Researcher: The target is 3-hydroxyacyl-CoA dehydrogenase from Flaviflexus, possibly a single domain of it: MNNKGEDIEPKDKFPVPPTPKERVSGPLPDPQKIAENIALGAFEVLSGYRSVQQLQRWLEPQLYVELAQRAGVRSRVRAKKSLPARVINSITCEPAEGVCEASVVVWNIDRPRGCAVRLAEHRGRWRAQALDVI

The starting design is an antibody Fv: VH: QVQLVQSGAEVKKPGASVKVSCKASGYTFTRYLMHWVRQAPGQGLEWIGYIGDKVSPPYYNQKFKNRVTMTRDTSTSTAYMELSRLRSEDTAVYYCARESPTDDFFVYYFDIWGQGTTLTVSS VL: DIQMTQSPSSLSASVGDRVTITCKASQSLDRYGYNYLNWYQQKPGKAPKLLIYAASTLQSGVPSRFSGSGSGTDFTLTISPVQAEDFATYYCQQRAILPRTFGAGTKLELK

A model of the two together, with the target as the first chain:
């Protein structure tokens, strides 16, 4: 609960992140699956089939704004058909505790595409710090 | 208390336009997508589209292409749907619905609905 | 677009019965390890109410006599046992891709 009444100005700054739920305690979930899902979602956003706001809770605020700007440009040229993207493979490493770097290959529409994802722990959850779609 | 309150019933002639409002209260308006759904008399539900935050472009069902516009006013926490070039087939109850996230990846549903706005389009 | 074919269009039941409503999608709703199929209940003059999301997850506050099953393209809502307050129209909805689409509805009537 709480009506803090804080006046966050979404039109002038980073979009307001989703209302946080209770902090998650316990071990972090499998970062490979999270990275794959973020990559799939990003391709769907860029193809015009997913609202970028549905990724907001999984992205650092600056990354969310960057992806939204890219999706806004692409939304003017919407794909004719929606075809499910799928993961072909992925490779992960953990260069530090609470950090995961992933290389995800996705079949998107008509060809394989690469996506680099860097995840970092935030309040007991994985969140993408970087996302580079190739 | 979370709620969505819609504008009142409308009677319009073919060719006119209608703008339905949906005022949100009890939650942070810009953190959730707002969807619009309609239901013709005795018929099922039909999805119209959604509008999100400032950086998230709206999306419209192609069936309504070039006839629907969704806007929002964050200072009043109000979403709007405008439907132009009305036809008798547009006679329906129009609902706004908030899309709520879950903890599962990309699992969402319409958790809060407005009371509905009845539009009658007749000669 | 994904077409949602719901059957039957109506059915009659008595309190205490077990009823099954089916929903078939024109393409798979499986994404990210989840099936993006929701079930809604609607009573006359009221907005729809969510019963089940992700094909089989019961929404908080919904009685356990409602259950959902299925995957891919074939989904089922089961009500057992039917109660007096369950006579309503039921809709499936896919949200795997845009545009979101609903089934045509199944009206459950008192026999």
């Amino acid at each position: 609960m709480n009506n803090k009444g804080e006046d966050i100005e979404p039109k002038d700054k980073f979009p307001v992140p989703p209302t946080p739920k209770e902090r998650v305690s316990g071990p972090l979930p499998d970062p490979q699956k999270i990275a794959e899902n973020i990559a799939l979602g990003a391709f769907e956003v860029l193809s015009g089939y997913r609202s970028v706001q549905q990724l907001q809770r999984w992205l650092e605020p600056q990354l969310y704004v960057e992806l939204a700007q890219r999706a806004g440009v692409r939304s003017r040229v919407r794909a004719k058909k929606s075809l499910p993207a799928r993961v072909i493979n992925s490779i992960t490493c953990e260069p530090a505790e609470g950090v995961c770097e992933a290389s995800v290959v996705v079949w998107n529409i008509d060809r394989p595409r690469g996506c680099a994802v860097r995840l970092a722990e935030h309040r007991g959850r994985w969140r993408a710090q970087a996302l580079d779609v190739i | 208390q979370v709620q969505l309150v819609q504008s009142g019933a409308e009677v319009k002639k073919p060719g006119a336009s209608v703008k339905v409002s949906c005022k949100a209260s009890g939650y942070t308006f810009t953190r959730y997508l707002m969807h619009w759904v309609r239901q013709a008399p005795g018929q099922g539900l039909e999805w119209i589209g959604y509008i999100g935050d400032k950086v998230s472009p709206p999306y419209y069902n192609q069936k309504f292409k070039n006839r629907v516009t969704m806007t929002r006013d964050t200072s009043t926490s109000t979403a709007y749907m405008e439907l132009s070039r009305l036809r008798s087939e547009d006679t329906a109850v129009y609902y706004c619905a908030r899309e709520s996230p879950t903890d599962d990846f990309f699992v969402y549903y319409f958790d809060i609905w407005g009371q509905g706005t009845t539009l009658t389009v007749s000669s | 677009d994904i077409q949602m074919t719901q059957s039957p269009s109506s059915l009659s039941a008595s309190v205490g019965d077990r009823v099954t409503i089916t929903c078939k999608a024109s393409q798979s709703l499986d994404r990210y390890g989840y099936n993006y199929l929701n079930w809604y209940q609607q009573k006359p003059g009221k907005a729809p109410k969510l019963l089940i999301y992700a094909a089989s997850t019961l929404q908080s506050g919904v009685p356990s006599r409602f259950s959902g099953s299925g995957s891919g393209t074939d989904f089922t809502l089961t009500i057992s046992p039917v109660q007096a307050e369950d006579f309503a129209t039921y809709y499936c909805q896919q949200r795997a891709i845009l545009p979101r689409t609903f089934g045509a509805g199944t009206k459950l009537e008192l026999k």

Where does it sit on the target?

Modeller: The structures and binding effects here are all computed, so experiments could show otherwise. Numbering runs sequentially along each chain, and antibody residues carry VH or VL.

The site is largely helical. The first two VH loops gather around target S51, Q53 and Q54, with the second extending to Y64 and A68. CDR-H3 reaches target N37, I38, G41, R50 and the stretch from Q54 to W58. The VL loops meet target residues including L40, E44, Y49 and P84. Each swap is compared with the reference, the best design so far.

Researcher: Is the VL L98F variant expected to keep, gain or lose binding to the target?

Modeller: It is predicted to lose binding. The leucine, in CDR-L3, rests against target Y49. With phenylalanine there is no reliable pose, so a poor fit for the larger ring is only a guess. The leucine stays.

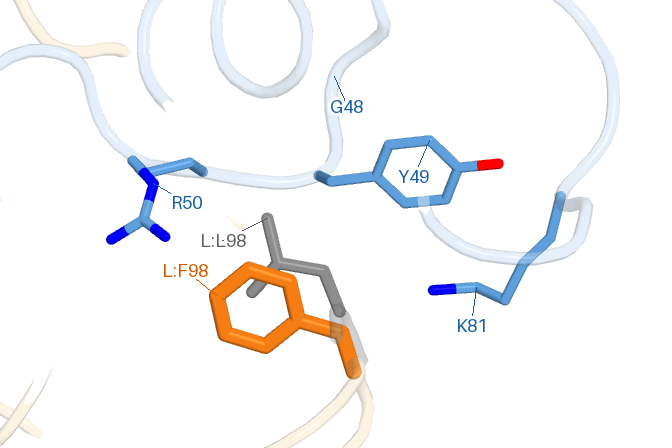
VL L98F near target G48, Y49 and R50, with the old side chain gray, the new one orange and target residues blue. Throughout, dashed lines are the polar contacts of just the one model drawn; the description keeps to bonds found in a majority of the models.

Researcher: Does VH Y108F compromise recognition of the target?

Modeller: No, predicted recognition improves, and this becomes the reference. The CDR-H3 tyrosine lies against target Q54 and hydrogen-bonds to its backbone. Phenylalanine keeps the packing without the bond. The antibody also shifts, bringing VH D53 against target Y64, while VH F105 takes over target L55 from VH F106. The hydroxyl seems dispensable, though the gain may come from the rearrangement.

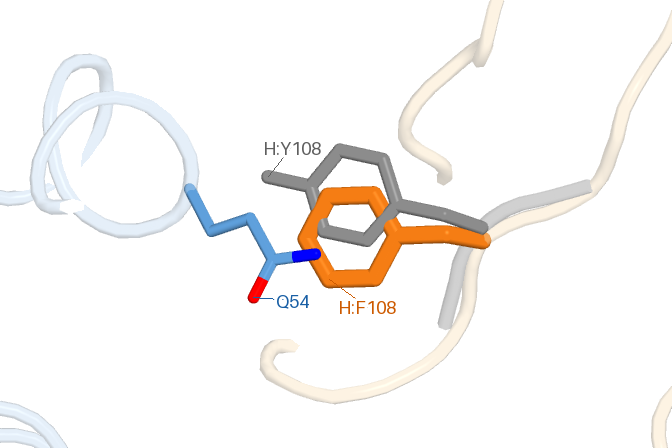
VH Y108F beside target Q54.

Researcher: Explain whether VH R31E gains or loses affinity compared with the reference.

Modeller: It loses predicted affinity, so arginine stays. In the reference this CDR-H1 residue only grazes target Q53, and glutamate does the same. The charge reverses and the pose moves, but the contacts do not explain the loss.

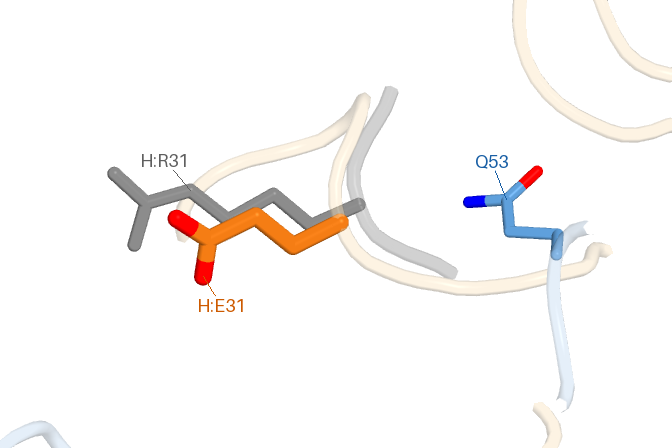
VH R31E beside target Q53.

Researcher: Should we expect VH Y50T to keep, gain or lose binding?

Modeller: Expect a large loss. The CDR-H2 tyrosine presses on target S51, and the threonine variant has no dependable pose. Threonine offers a hydroxyl too, but probably lacks the reach and broad surface of the ring. The tyrosine is retained.

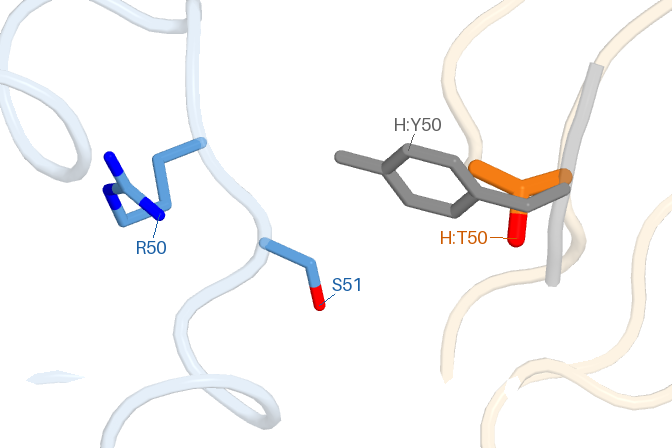
VH Y50T laid onto the earlier design's pose, with target R50 and S51.

Researcher: Does VH L33N compromise recognition?

Modeller: Yes, predicted recognition suffers badly, and the swap is dropped. This CDR-H1 leucine lies against target S51 and Q53, whereas the asparagine variant cannot be placed with confidence. The side chains are similar in size, which suggests that nonpolar packing matters here even against polar partners.

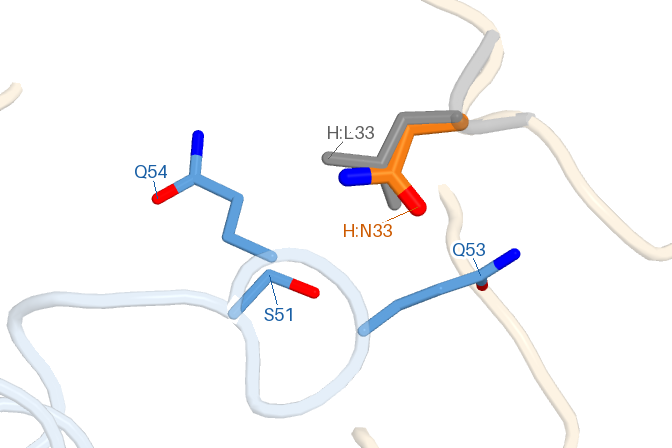
VH L33N laid onto the earlier design's pose, with target S51, Q53 and Q54.

Researcher: Does VL R100Y gain or lose affinity against the reference?

Modeller: It gains predicted affinity and joins VH Y108F in the reference. Both arginine and tyrosine at this CDR-L3 position merely brush target Q54, so no new contact accounts for it. The pose shifts, and replacing a flexible cation with a neutral ring may change how the loops settle.

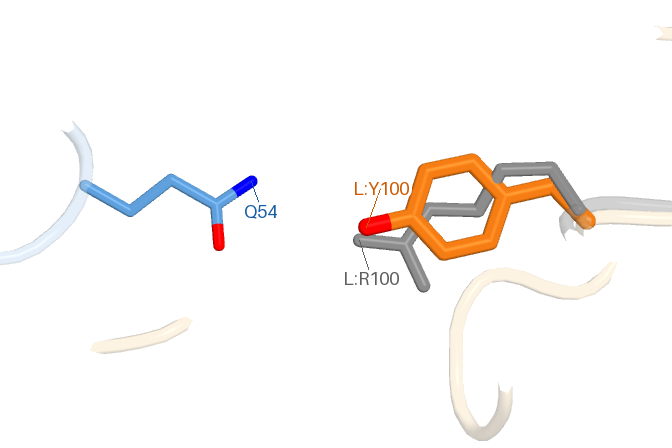
VL R100Y near target Q54, with the old binder laid onto the new pose.

Researcher: Is VH V55L likely to keep, gain or lose binding?

Modeller: It is expected to keep about the same binding, so the reference stands. The CDR-H2 valine touches target Y64 and A68, and leucine adds V65. As the antibody moves, VL Y32 picks up target N37 while VH F106 lets it go. The extra nonpolar contact brings no clear net benefit.

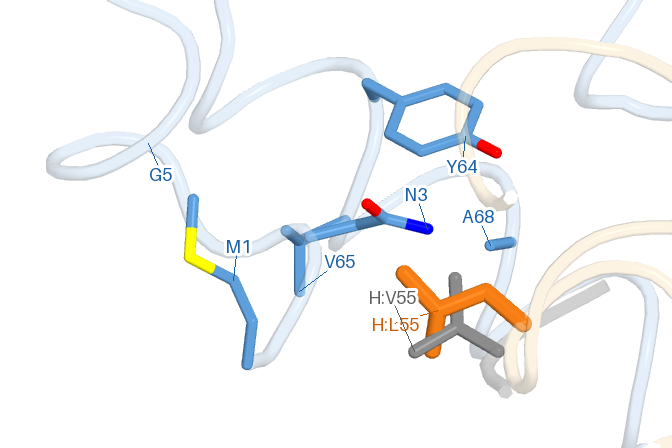
VH V55L beside target Y64, V65 and A68.

Researcher: Is recognition compromised by VH F105I?

Modeller: No, it is predicted to improve, and the swap enters the reference. In CDR-H3, isoleucine meets the same target residues as phenylalanine: N37, I38, L55 and W58. With the partners unchanged, my inference is that a smaller, branched side chain fits this mostly hydrophobic patch more comfortably than a flat ring.

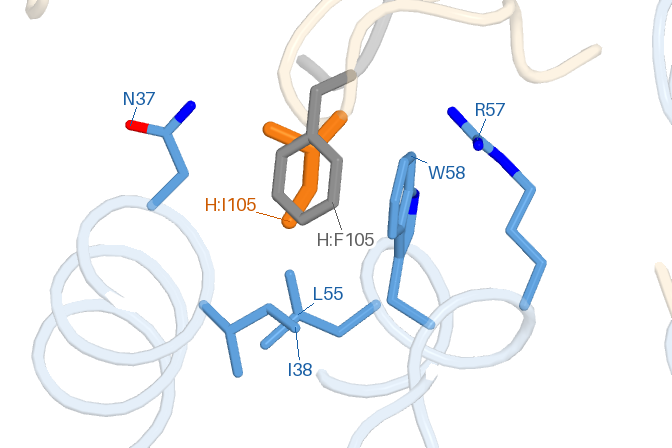
VH F105I among target N37, I38, L55 and W58.

Researcher: Explain whether VL I97L gains or loses affinity.

Modeller: Neither; predicted affinity is roughly conserved, and isoleucine stays. Either isomer at this CDR-L3 position makes only glancing contact with target S82, so moving the branch point probably changes little at the interface.

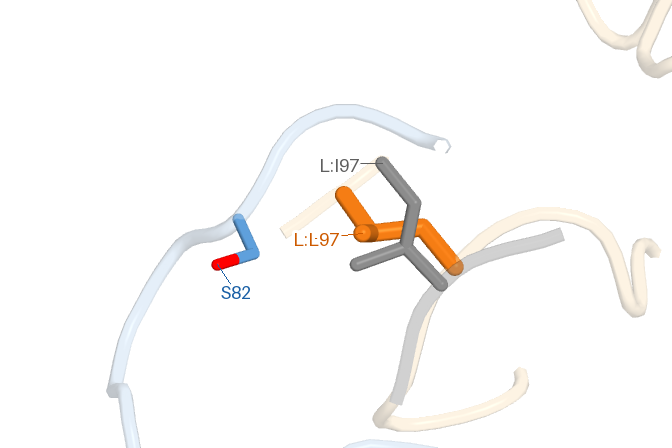
VL I97L beside target S82.

Researcher: Would VH T102Q be expected to keep, gain or lose binding?

Modeller: It is expected to lose binding, so threonine remains. The backbone of this CDR-H3 threonine hydrogen-bonds to target R57, while glutamine holds no stable contact. The shifted pose also puts VH R31 near target R57, pairing like charges. Since the lost bond comes from the backbone, threonine may help by shaping the loop.

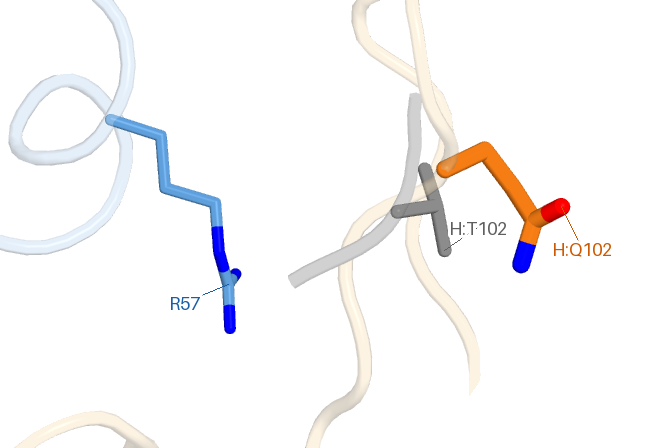
VH T102Q beside target R57.

Researcher: Does VH F106D compromise recognition of the target?

Modeller: Yes, severely in the prediction, and it is not carried forward. The CDR-H3 phenylalanine lies across target N37, G41 and R50. Aspartate trades that packing for a salt bridge to target R50, and the pose moves. Glycine leaves room on a helix for a ring to lie close, and a charge pair apparently cannot replace that fit.

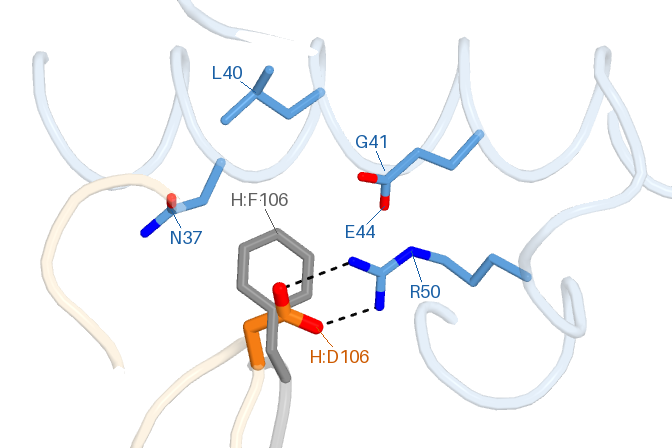
VH F106D near target N37, G41, E44 and R50.

Researcher: Compared with the reference, does VH I105Y gain or lose affinity?

Modeller: It loses modelled affinity, so isoleucine stays. Tyrosine keeps target W58 and reaches I34, but gives up N37, I38 and L55. VH F106 moves onto target I38 and L55 without making up the difference. As with phenylalanine at VH position 105, a ring seems to suit the patch less well than a compact aliphatic group.

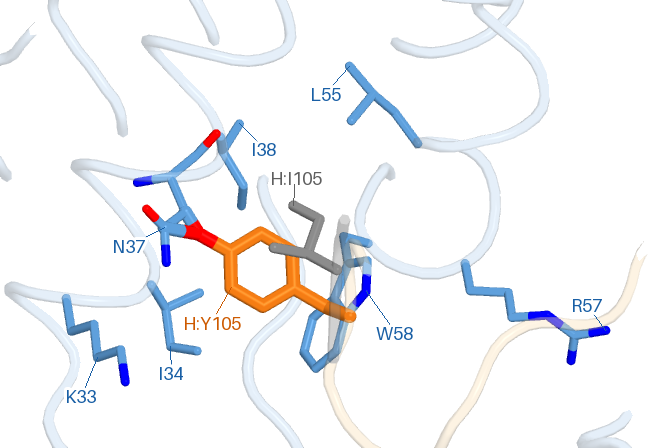
VH I105Y among target I34, N37, I38, L55 and W58.

Researcher: Is VH F106H expected to keep, gain or lose binding?

Modeller: It is predicted to lose binding and is set aside. Histidine hydrogen-bonds to target N37 but lacks phenylalanine's packing against N37, G41 and R50. In the altered pose, VH I105 gains target R50 and leaves I38, and VH P101 comes off target R57. A smaller, polar ring appears to be an incomplete substitute.

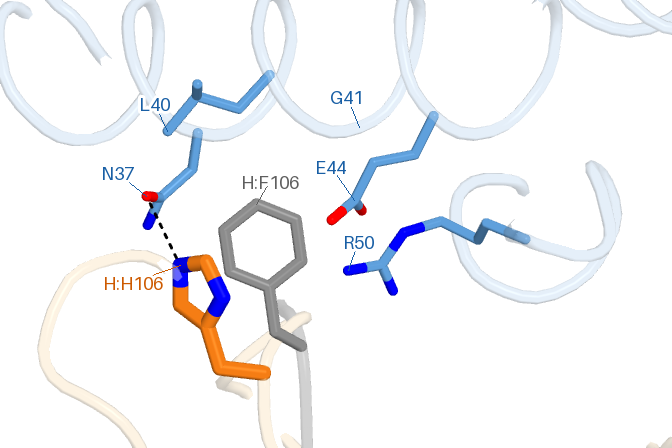
VH F106H near target N37, G41 and R50.

Researcher: Does recognition suffer with VH F108N?

Modeller: Yes, predicted recognition is compromised, so phenylalanine is kept. Its ring rests on target Q54, which asparagine hardly reaches. VH F106 moves from target N37 toward Q54 and L55, and VH I105 loses target L55. Together with the tyrosine comparison, this suggests that the position benefits from nonpolar bulk, which may also keep its neighbours in place.

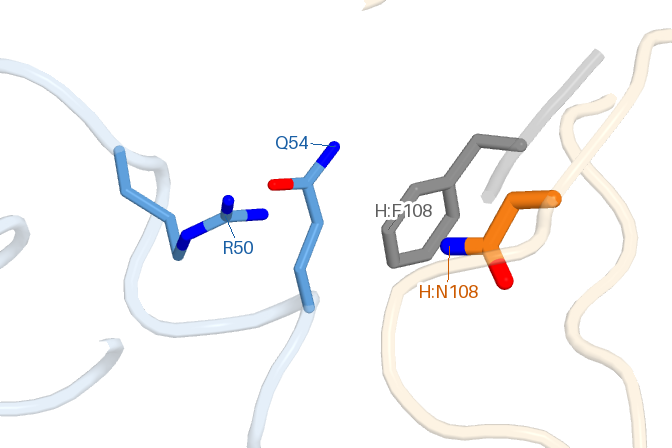
VH F108N beside target R50 and Q54.

Researcher: Explain whether VH T30Y gains or loses affinity relative to the reference.

Modeller: Neither; computed affinity is about the same, and threonine stays. Both residues hydrogen-bond through their CDR-H1 backbone to target Q53. Tyrosine adds contact with target V16 as the pose shifts, but touching that loop seems to add little.

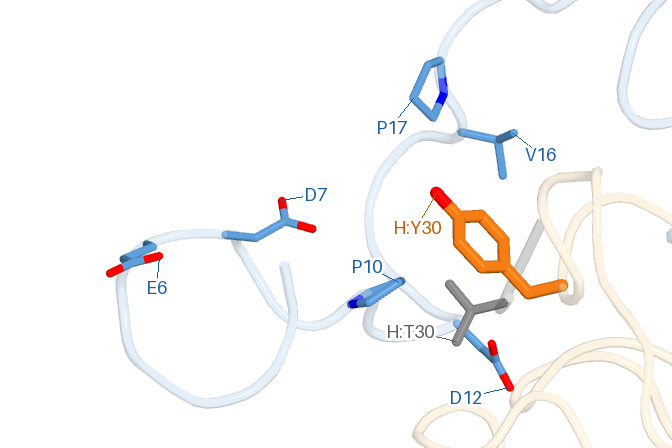
VH T30Y near target V16 and P17.

Researcher: Should VH F106N keep, gain or lose binding?

Modeller: The prediction is a loss, leaving the reference unchanged. Asparagine hydrogen-bonds to target R50 in place of the ring's packing. VH K54 gains a salt bridge to target E6 and VH I105 a backbone bond to target R50, while VH L33 loses target Q54. As with aspartate and histidine, new polar bonds apparently fail to repay the lost nonpolar surface.

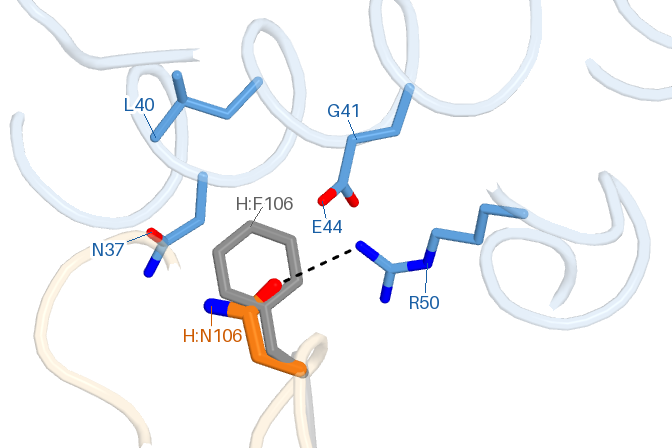
VH F106N near target N37, G41 and R50.

Researcher: Does VH D103M compromise recognition?

Modeller: No, predicted recognition is essentially unaffected, and aspartate stays. This CDR-H3 residue skims target T19, K21, R57 and W58, while methionine skims only W58. The pose shifts and VL Y32 gains a hydrogen bond to the backbone of target A85. The negative charge seems inessential despite the basic residues nearby.

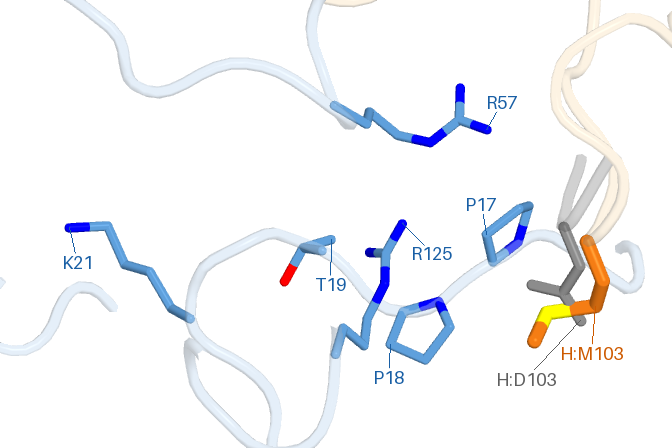
VH D103M near target T19, K21 and R57.

Researcher: Which design comes out best overall?

Modeller: The one carrying VH Y108F + VH F105I + VL R100Y. It is predicted to bind far better than the start, with a confidently modelled interface. Its sequence is: VH: QVQLVQSGAEVKKPGASVKVSCKASGYTFTRYLMHWVRQAPGQGLEWIGYIGDKVSPPYYNQKFKNRVTMTRDTSTSTAYMELSRLRSEDTAVYYCARESPTDDIFVFYFDIWGQGTTLTVSS VL: DIQMTQSPSSLSASVGDRVTITCKASQSLDRYGYNYLNWYQQKPGKAPKLLIYAASTLQSGVPSRFSGSGSGTDFTLTISPVQAEDFATYYCQQRAILPYTFGAGTKLELK

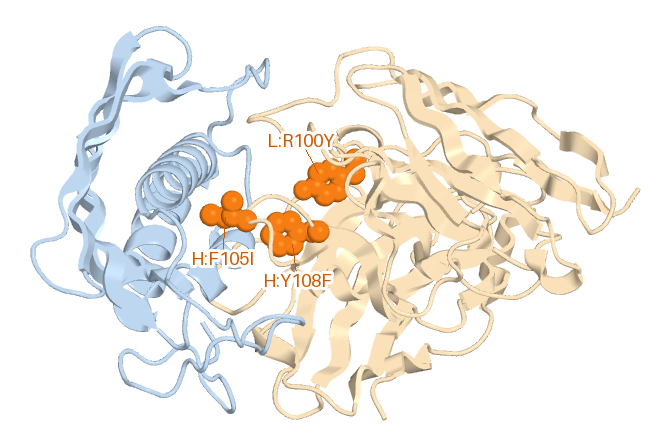
The whole final complex, with the target pale blue, the binder pale orange and the side chains of VH Y108F + VH F105I + VL R100Y as orange spheres.

Researcher: What does this target want from a binder?

Modeller: The predictions favor well-fitted nonpolar side chains in CDR-H3: compact, branched VH I105 against target I38, L55 and W58, the VH F106 ring across target N37, G41 and R50, and the VH F108 ring on target Q54. They also favor keeping VH L33 and VH Y50 around target S51, VL L98 on target Y49, and VH T102 with its backbone bond to target R57. Tyrosine is preferred to arginine at VL 100, and arginine to glutamate at VH 31, for reasons the trials leave unclear.

They argue against smaller polar residues at VH 33, 50, 106 and 108, even where a hydrogen bond or salt bridge forms, and against aromatic rings at VH 105 and VL 98. Extra contact from larger residues at VH 30 or 55 brings no clear predicted gain.